Q: The target is a methyltransferase domain-containing protein from an Acidobacteriota bacterium, possibly a single domain of it, and the binder is a 91-residue minibinder.

Target sequence: MFPPPIDVLDLGCGTGRYFWALTGVRSLVGLDASAAMLEEARRPYNADRIGAPSVSLVQGDLLTHRFEAARFDLVYSVGVLAEHVPFDEPLVARLVQWLKAGGRFAFTAVHPASPSIPRTLGRRIGEGIVPAMRGRVRRGLRRRLLAGGLYADEERVRELLRPRFAVESLERIESEAHLHCLCVARKVSG

Starting design: SEVFEAIRSMSNEELTDLVERAKREGLSIDEIFERAVKHLSRARSSGGAPAASEAEAERSRSLAEAAAGFDPSDLSDFVLFLRLMAIVFSR

Here is the predicted structure of the unmutated complex.
């Protein structure tokens, strides 16, 4: 017996690049703040291979947008959190509401040990601080950035997710010039 | 589970190569997973790489590259996506 098809949210979907690669999907919602990205997402990469019978594109601010409670079996987000969008308590609280009991949140978040600084973060810091003097200053800045949701190490990921989520997998992975937390968490039933 | 093990056993370089081929050939996600399992099977048995027609391989690569348009940032994010989906769907 096959599991029933699931309802999925692509949080920060951009041009809908991954829509074709999803399987077992009943409905797929792509949320992105950029009208230009969503216009391209009307004809996403490999559109003729999209298996989901229902695909809806929603323009909305990832920081403030609301969905109905218990709407999704899976929310995924790749290359968005702790880079373009803060990974913080308000976001997690919304995800808890949006996910069905037993639903999953699958995401990447830029790790503070990343050798490169995200473009948005680099502009905000903007200071050429001598490396030898950066130790305590860098730790202080990283602490503030973690509190603001711009980086997420493993400890911060677990702190934000627990106890509402059970962390099923949490890995640190290098991709290109970035270091990411790669995480799958299941909403605790209740 | 076998798919999950296969994806996790691949280096980033190996998974990137698989994804590049998949984009060129227009593979479905299931076909990508099947290739990952085959890769793990070959690694366990010291398998040799099959020699497909070089002309066919070159033609397929060229057409896929023209249609797909490669972006290094896009490719690395797709690798991350595949690792997430392997965890979610492999159970």
């Amino acid at each position: 017996m096959f599991p029933p098809p699931i309802d999925v949210l692509d949080l920060g979907c951009g041009t809908g690049r991954y829509f074709w690669a999803l399987t077992g999907v009943r409905s797929l919602v792509g949320l992105d703040a950029s009208a230009a990205m969503l216009e391209e997402a009307r004809r996403p990469y490999n559109a003729d291979r999209i298996g989901a019978p229902s695909v809806s594109l929603v323009q909305g601010d990832l920081l403030t947008h609301r969905f109905e409670a218990a709407r999704f079996d899976l929310v995924y987000s790749v290359g968005v959190l702790a880079e373009h969008v803060p990974f913080d308590e308000p976001l997690v609280a919304r995800l808890v509401q949006w996910l069905k009991a037993g639903g999953r949140f699958a995401f990447t978040a830029v790790h503070p040990a990343s050798p490169s600084i995200p473009r948005t973060l680099g502009r905000r810091i903007g200071e050429g601080i001598v490396p030898a003097m950066r130790g305590r200053v860098r730790r202080g800045l990283r602490r503030r950035l973690l509190a603001g949701g711009l980086y997420a190490d493993e400890e911060r990921v677990r702190e934000l997710l627990r106890p509402r989520f059970a962390v099923e997998s949490l890995e640190r992975i290098e991709s290109e010039a970035h270091l990411h937390c790669l995480c799958v968490a299941r909403k605790v039933s209740g | 589970s076998e798919v999950f093990e296969a994806i996790r056993s691949m280096s980033n370089e190996e998974l990137t190569d698989l994804v590049e081929r998949a984009k060129r050939e227009g593979l479905s996600i299931d076909e990508i997973f099947e290739r990952a399992v085959k890769h793990l099977s070959r690694a366990r048995s010291s398998g040799g790489a099959p020699a497909a027609s070089e002309a066919e391989a070159e033609r397929s690569r060229s057409l896929a590259e023209a249609a797909a348009g490669f972006d290094p940032s896009d490719l690395s994010d797709f690798v991350l996506f595949l690792r997430l989906m392997a965890i979610v769907f492999s159970r």

How does the binder sit?

A: The structures are computed, and every binding outcome is judged from them rather than measured. The binder's fifth helix lays L80, L84, I87 and V88 across the target's strands, around A106, L182 and V184. Binder F78 and F81 meet target Y18, while binder D74 and R8 form salt bridges with target R17 and E171, respectively. The binder's stretch from K23 to I29 lies beside target A21, T23, Y45 and R49.

Q: In the first round, what does S28K do to the strength of the complex?

A: It is predicted to strengthen it greatly. The serine in this binder loop only grazes target W20 and R49. Lysine hydrogen-bonds to the backbone of both and rests against target A21, while binder K23 gains backbone hydrogen bonds to target Y45 and N46. A long side chain with an amine tip probably reaches carbonyls that serine cannot. This becomes the working design.

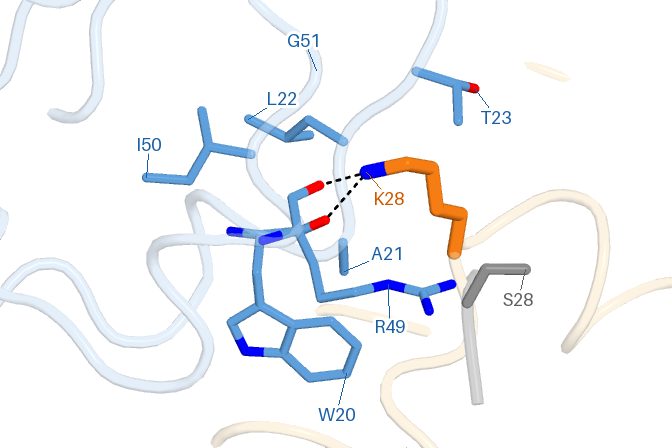
S28K near target W20, A21 and R49, with the old side chain gray, the new one orange and target residues blue. Throughout, dashed lines are the polar contacts of just the one model drawn; a bond that most other predictions lack is treated as absent in the text.

Q: Tell me whether L27Y + R91H affects how the binder binds the target.

A: It seems to: predicted binding weakens sharply. Loop residue 27 trades a light touch on target W20 and A21 for packing against T23. At the binder's tail, histidine loses arginine's salt bridge to target E168 and finds no lasting partner. Either mutation could be responsible, and neither is kept.

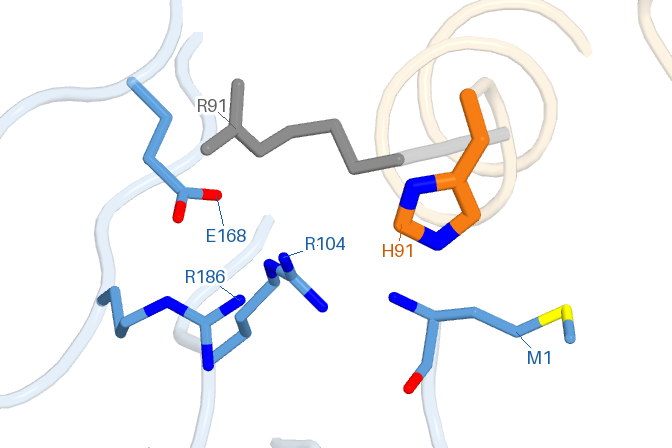
R91H with target R104, E168 and R186.

Q: Which direction does binding move with K28S + D30E?

A: Far downward, in the prediction. Serine 28 leans on target R49 but loses lysine's hydrogen bonds, and binder K23 loses its own to target Y45 and N46. In the third helix, D30 only brushes target T23, and glutamate has no steady contact. Undoing S28K plausibly explains the drop, though D30E may contribute.

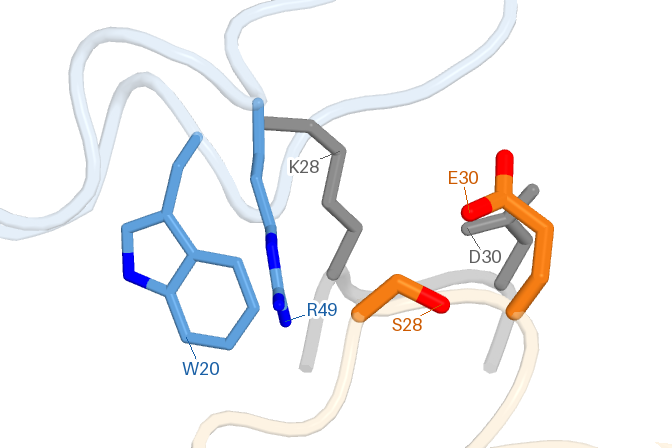
K28S + D30E near target W20 and R49, with the old binder overlaid on the new pose.

Q: How is the thermodynamic favourability of binding affected by L80Y?

A: It is predicted to go down. This fifth-helix leucine sits against target T108, S175 and H180. Tyrosine keeps T108 and H180 and exchanges S175 for I173 and L182, while binder F70 loses target Y45 and binder R91 stops packing on target E168. The bulkier ring may fit at the expense of contacts elsewhere. Leucine stays.

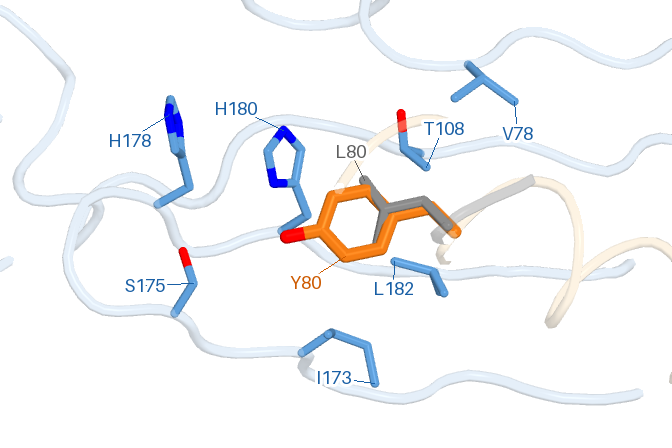
L80Y among target T108, I173, H180 and L182.

Q: What does K23F + K28M do to the strength of the complex?

A: It weakens the modelled complex. In the second helix, phenylalanine preserves K23's packing on target W20 and Y45 and the backbone hydrogen bond to Y45, but not the one to N46. Methionine 28 touches target R49, yet has no amine to replace lysine's hydrogen bonds. Those losses are a likely cause, though the two mutations cannot be separated. Both lysines remain.

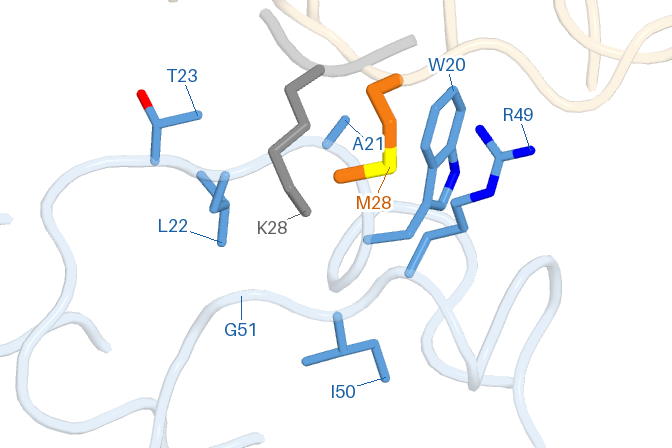
K28M beside target W20, A21 and R49.

Q: Tell me whether D74G affects binding.

A: It appears to: computed binding is much weaker. Near the start of the fifth helix, aspartate pairs with target R17, which glycine hardly touches. The binder shifts, and its K23 comes away from target W20 and Y45. Glycine removes the charge and tends to loosen helices, and either effect could unseat the binder. D74 stays.

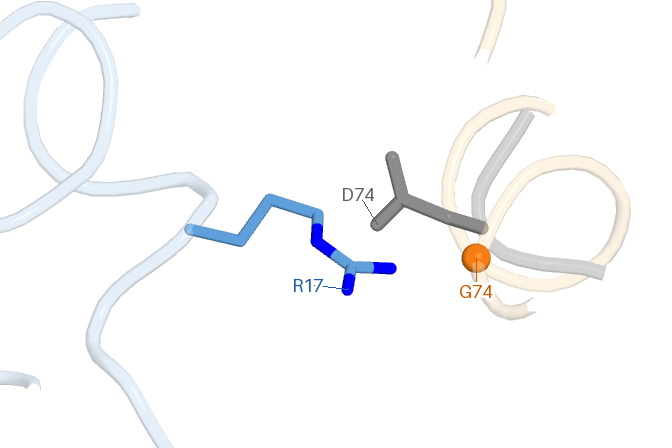
D74G beside target R17.

Q: Which direction does binding move with F4V + F89Y?

A: Upward, according to the prediction. Position 4, in the first helix, has no steady target contact with either residue. Late in the fifth helix, F89 only skims target I6 and T23, whereas tyrosine's hydroxyl allows a hydrogen bond to the T23 backbone. Binder R8 also gains one to target S169. Tyrosine offers the more visible explanation, but F4V may matter too. Both join S28K in the working design.

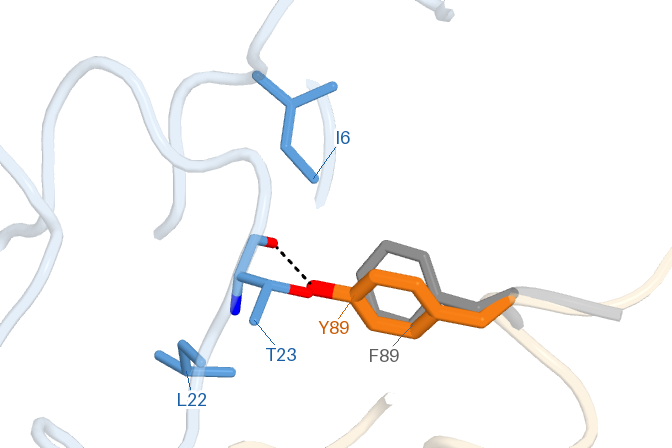
F89Y near target I6, L22 and T23.

Q: How does K23S + I29L affect the favourability of binding?

A: It falls steeply in the prediction. Binder K23 lies on target W20 and Y45, and I29, in the third helix, packs against target T23 and shares a backbone hydrogen bond with A21. Neither replacement holds a contact, and the binder docks differently. This round alone cannot apportion the blame, and the pair is dropped.

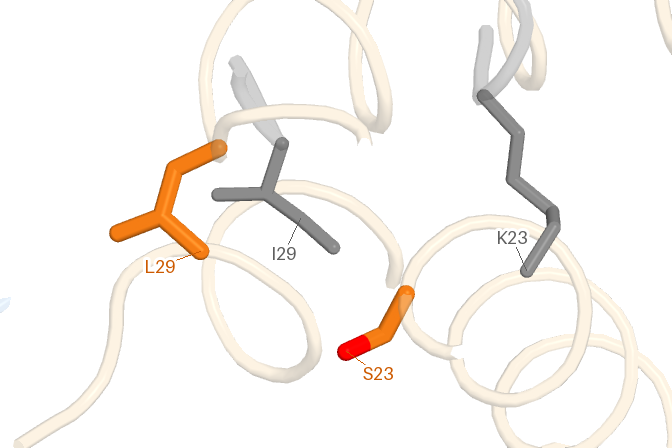
K23S + I29L, with the old binder overlaid on the new pose and no target residue near enough to draw.

Q: What does K23S + L27M do to the strength of the complex?

A: It is expected to weaken it greatly. Serine again loses lysine's packing and hydrogen bonds, and methionine loses leucine's faint contact with target W20 and A21. The binder adopts a different pose, so the damage goes beyond these two sites. Neither mutation carries forward.

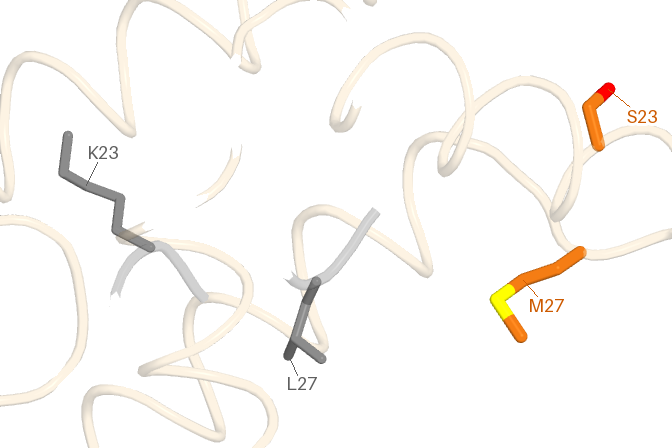
K23S + L27M, with the old binder overlaid on the new pose and no target residue within drawing range.

Q: Tell me whether R91S changes how the binder binds.

A: It seems to: predicted binding is far weaker. In the working design, this terminal arginine lies near target R104 and R186, both also positive, and serine has no steady contact. Removing a like charge might be expected to help, so the contacts do not explain the result. R91 stays.

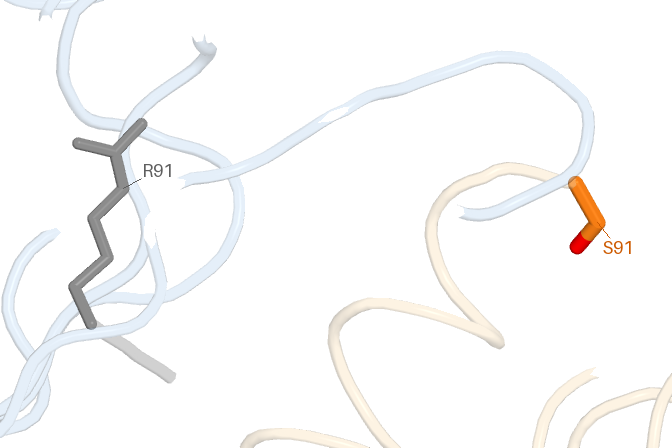
R91S, with the old binder overlaid on the new pose and no nearby target residue to draw.

Q: Which way does binding move with K23S alone?

A: Steeply downward, as modelled. Serine loses the contacts with target W20, Y45 and N46, the binder shifts, and its D77 loses a salt bridge to target R17. This mutation is therefore enough for a large drop by itself. Lysine's long hydrocarbon stem probably lies against the aromatic rings better than serine can, and it is retained.

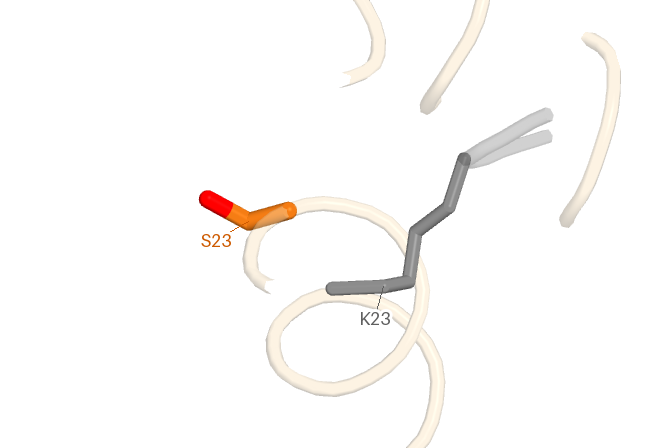
K23S, with the old binder overlaid on the new pose and no target residue close enough to show.

Q: How is the favourability of binding affected by K23S + L80Y?

A: The prediction has it going far down. Here serine still touches target W20 and Y45 and keeps the backbone hydrogen bond to N46, losing the one to Y45. Tyrosine retains most of leucine's packing and hydrogen-bonds to target S175, while binder K28 loses its bond to target W20. These modest changes hardly explain so large a drop, but each mutation has also fared poorly alone. Both are discarded.

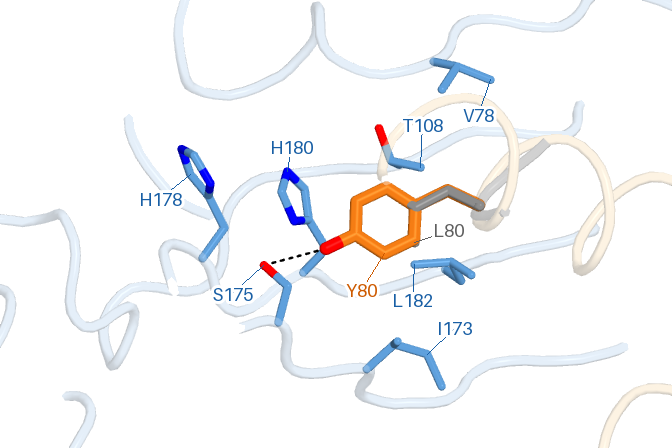
L80Y with target T108, I173, S175, H180 and L182.

Q: What does E14D + L27M do to the strength of the complex?

A: It weakens the predicted complex severely. Position 14, in the second helix, has no lasting target contact either way, and methionine 27 loses leucine's slight touch on target W20 and A21. The binder docks differently. Aspartate's poorer fit to helices or a reshaped loop could be responsible, but the contacts do not settle it. The working design stands.

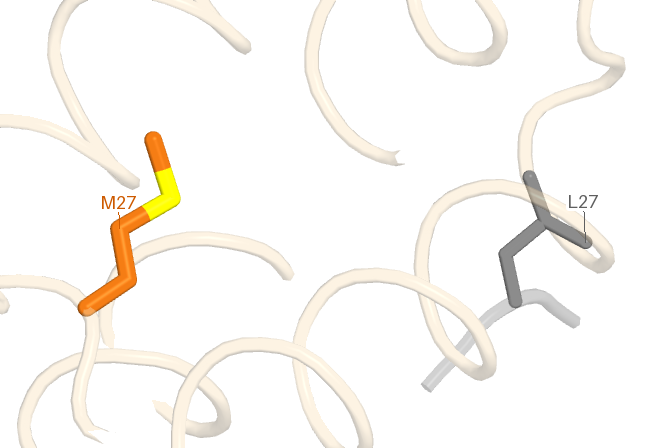
L27M, with the old binder overlaid on the new pose and no target residue near enough to show.

Q: Tell me whether I29L alone affects binding.

A: It seems to: modelled binding weakens greatly. Leucine meets target Y18 and W20 in place of isoleucine's A21 and T23. As the binder shifts, its R8 loses target S169 and E171, and its N12 loses target E174. The two side chains are equal in size, so isoleucine's branching close to the backbone may be what sets the fit. I29 stays.

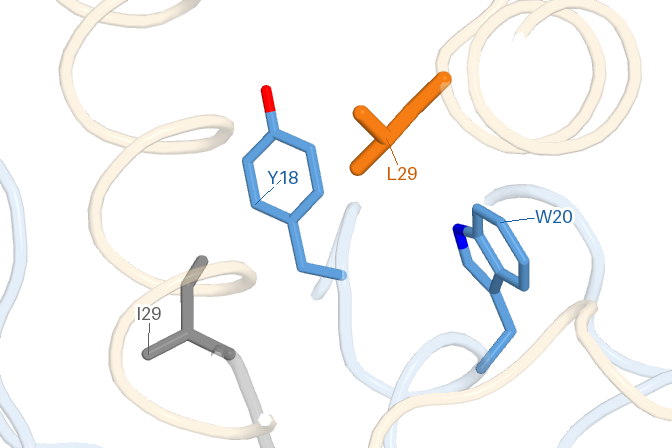
I29L near target Y18 and W20, with the old binder overlaid on the new pose.

Q: Which direction does binding move with P50Q?

A: Nowhere much; the prediction stays about flat. Neither proline nor glutamine makes steady contact with the target from this binder loop, which probably explains the tolerance. It is not adopted.

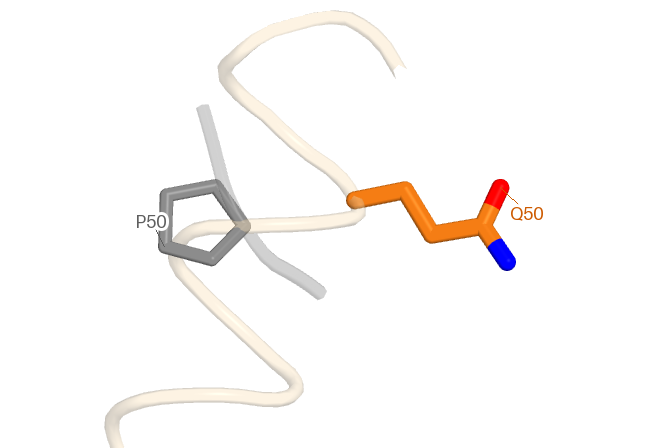
P50Q, with the old binder overlaid on the new pose and no target residue in drawing range.

Q: How is the thermodynamic favourability of binding affected by S41R?

A: It is essentially unaffected in the prediction. This third-helix position has no lasting target contact as serine or arginine. Binder R91 no longer sits near target R104 and R186, without evident benefit. S41 remains.

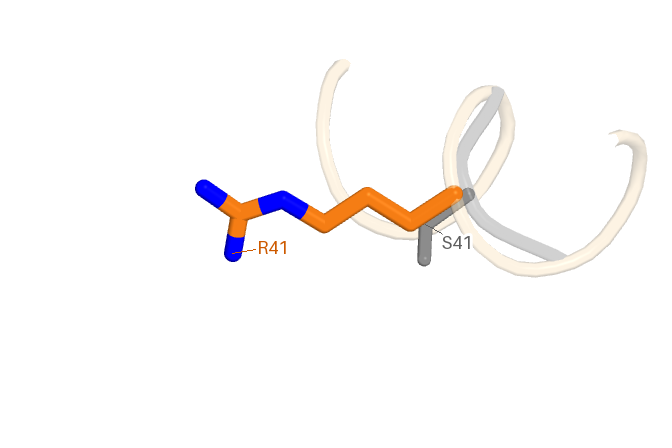
S41R, with no target residue close enough to draw.

Q: Which design comes out best overall?

A: The one carrying F4V + S28K + F89Y. It is predicted to bind far better than the start, with a confidently modelled interface.

Final sequence: SEVVEAIRSMSNEELTDLVERAKREGLKIDEIFERAVKHLSRARSSGGAPAASEAEAERSRSLAEAAAGFDPSDLSDFVLFLRLMAIVYSR

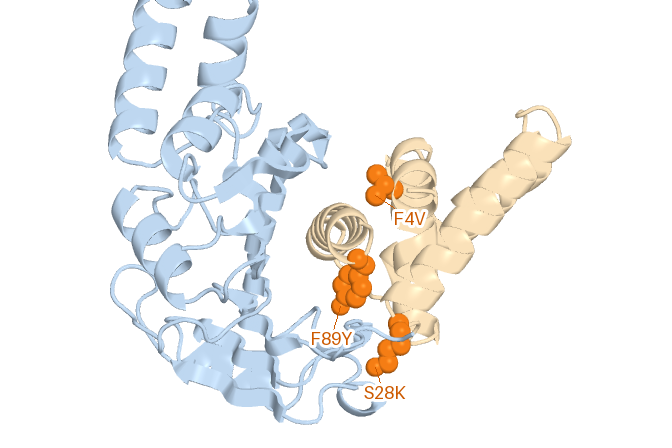
The final complex, with the target pale blue, the binder pale orange and side chains that differ from the start as orange spheres.

Q: What does this target want from a binder?

A: The predictions favor a hydrophobic helix face along the target's strands, formed by binder F78, L80, F81, L84, M85, I87 and V88. Of these, only position 80 is varied, and leucine beats tyrosine there. Around that face, they favor an acidic residue at binder 74 for target R17, lysine at 23 against target W20 and Y45, lysine at 28 reaching the target's backbone at W20 and R49, and isoleucine at 29 beside target A21 and T23.

Tyrosine at binder 89 offers a hydrogen bond to target T23, though its benefit is seen only together with F4V. Arginine at 91 is preferred for reasons that remain unclear. The predictions argue against serine at 23, 28 or 91, glycine at 74 and leucine at 29. They also counsel caution at 27, which is changed only alongside other positions, always with a large loss.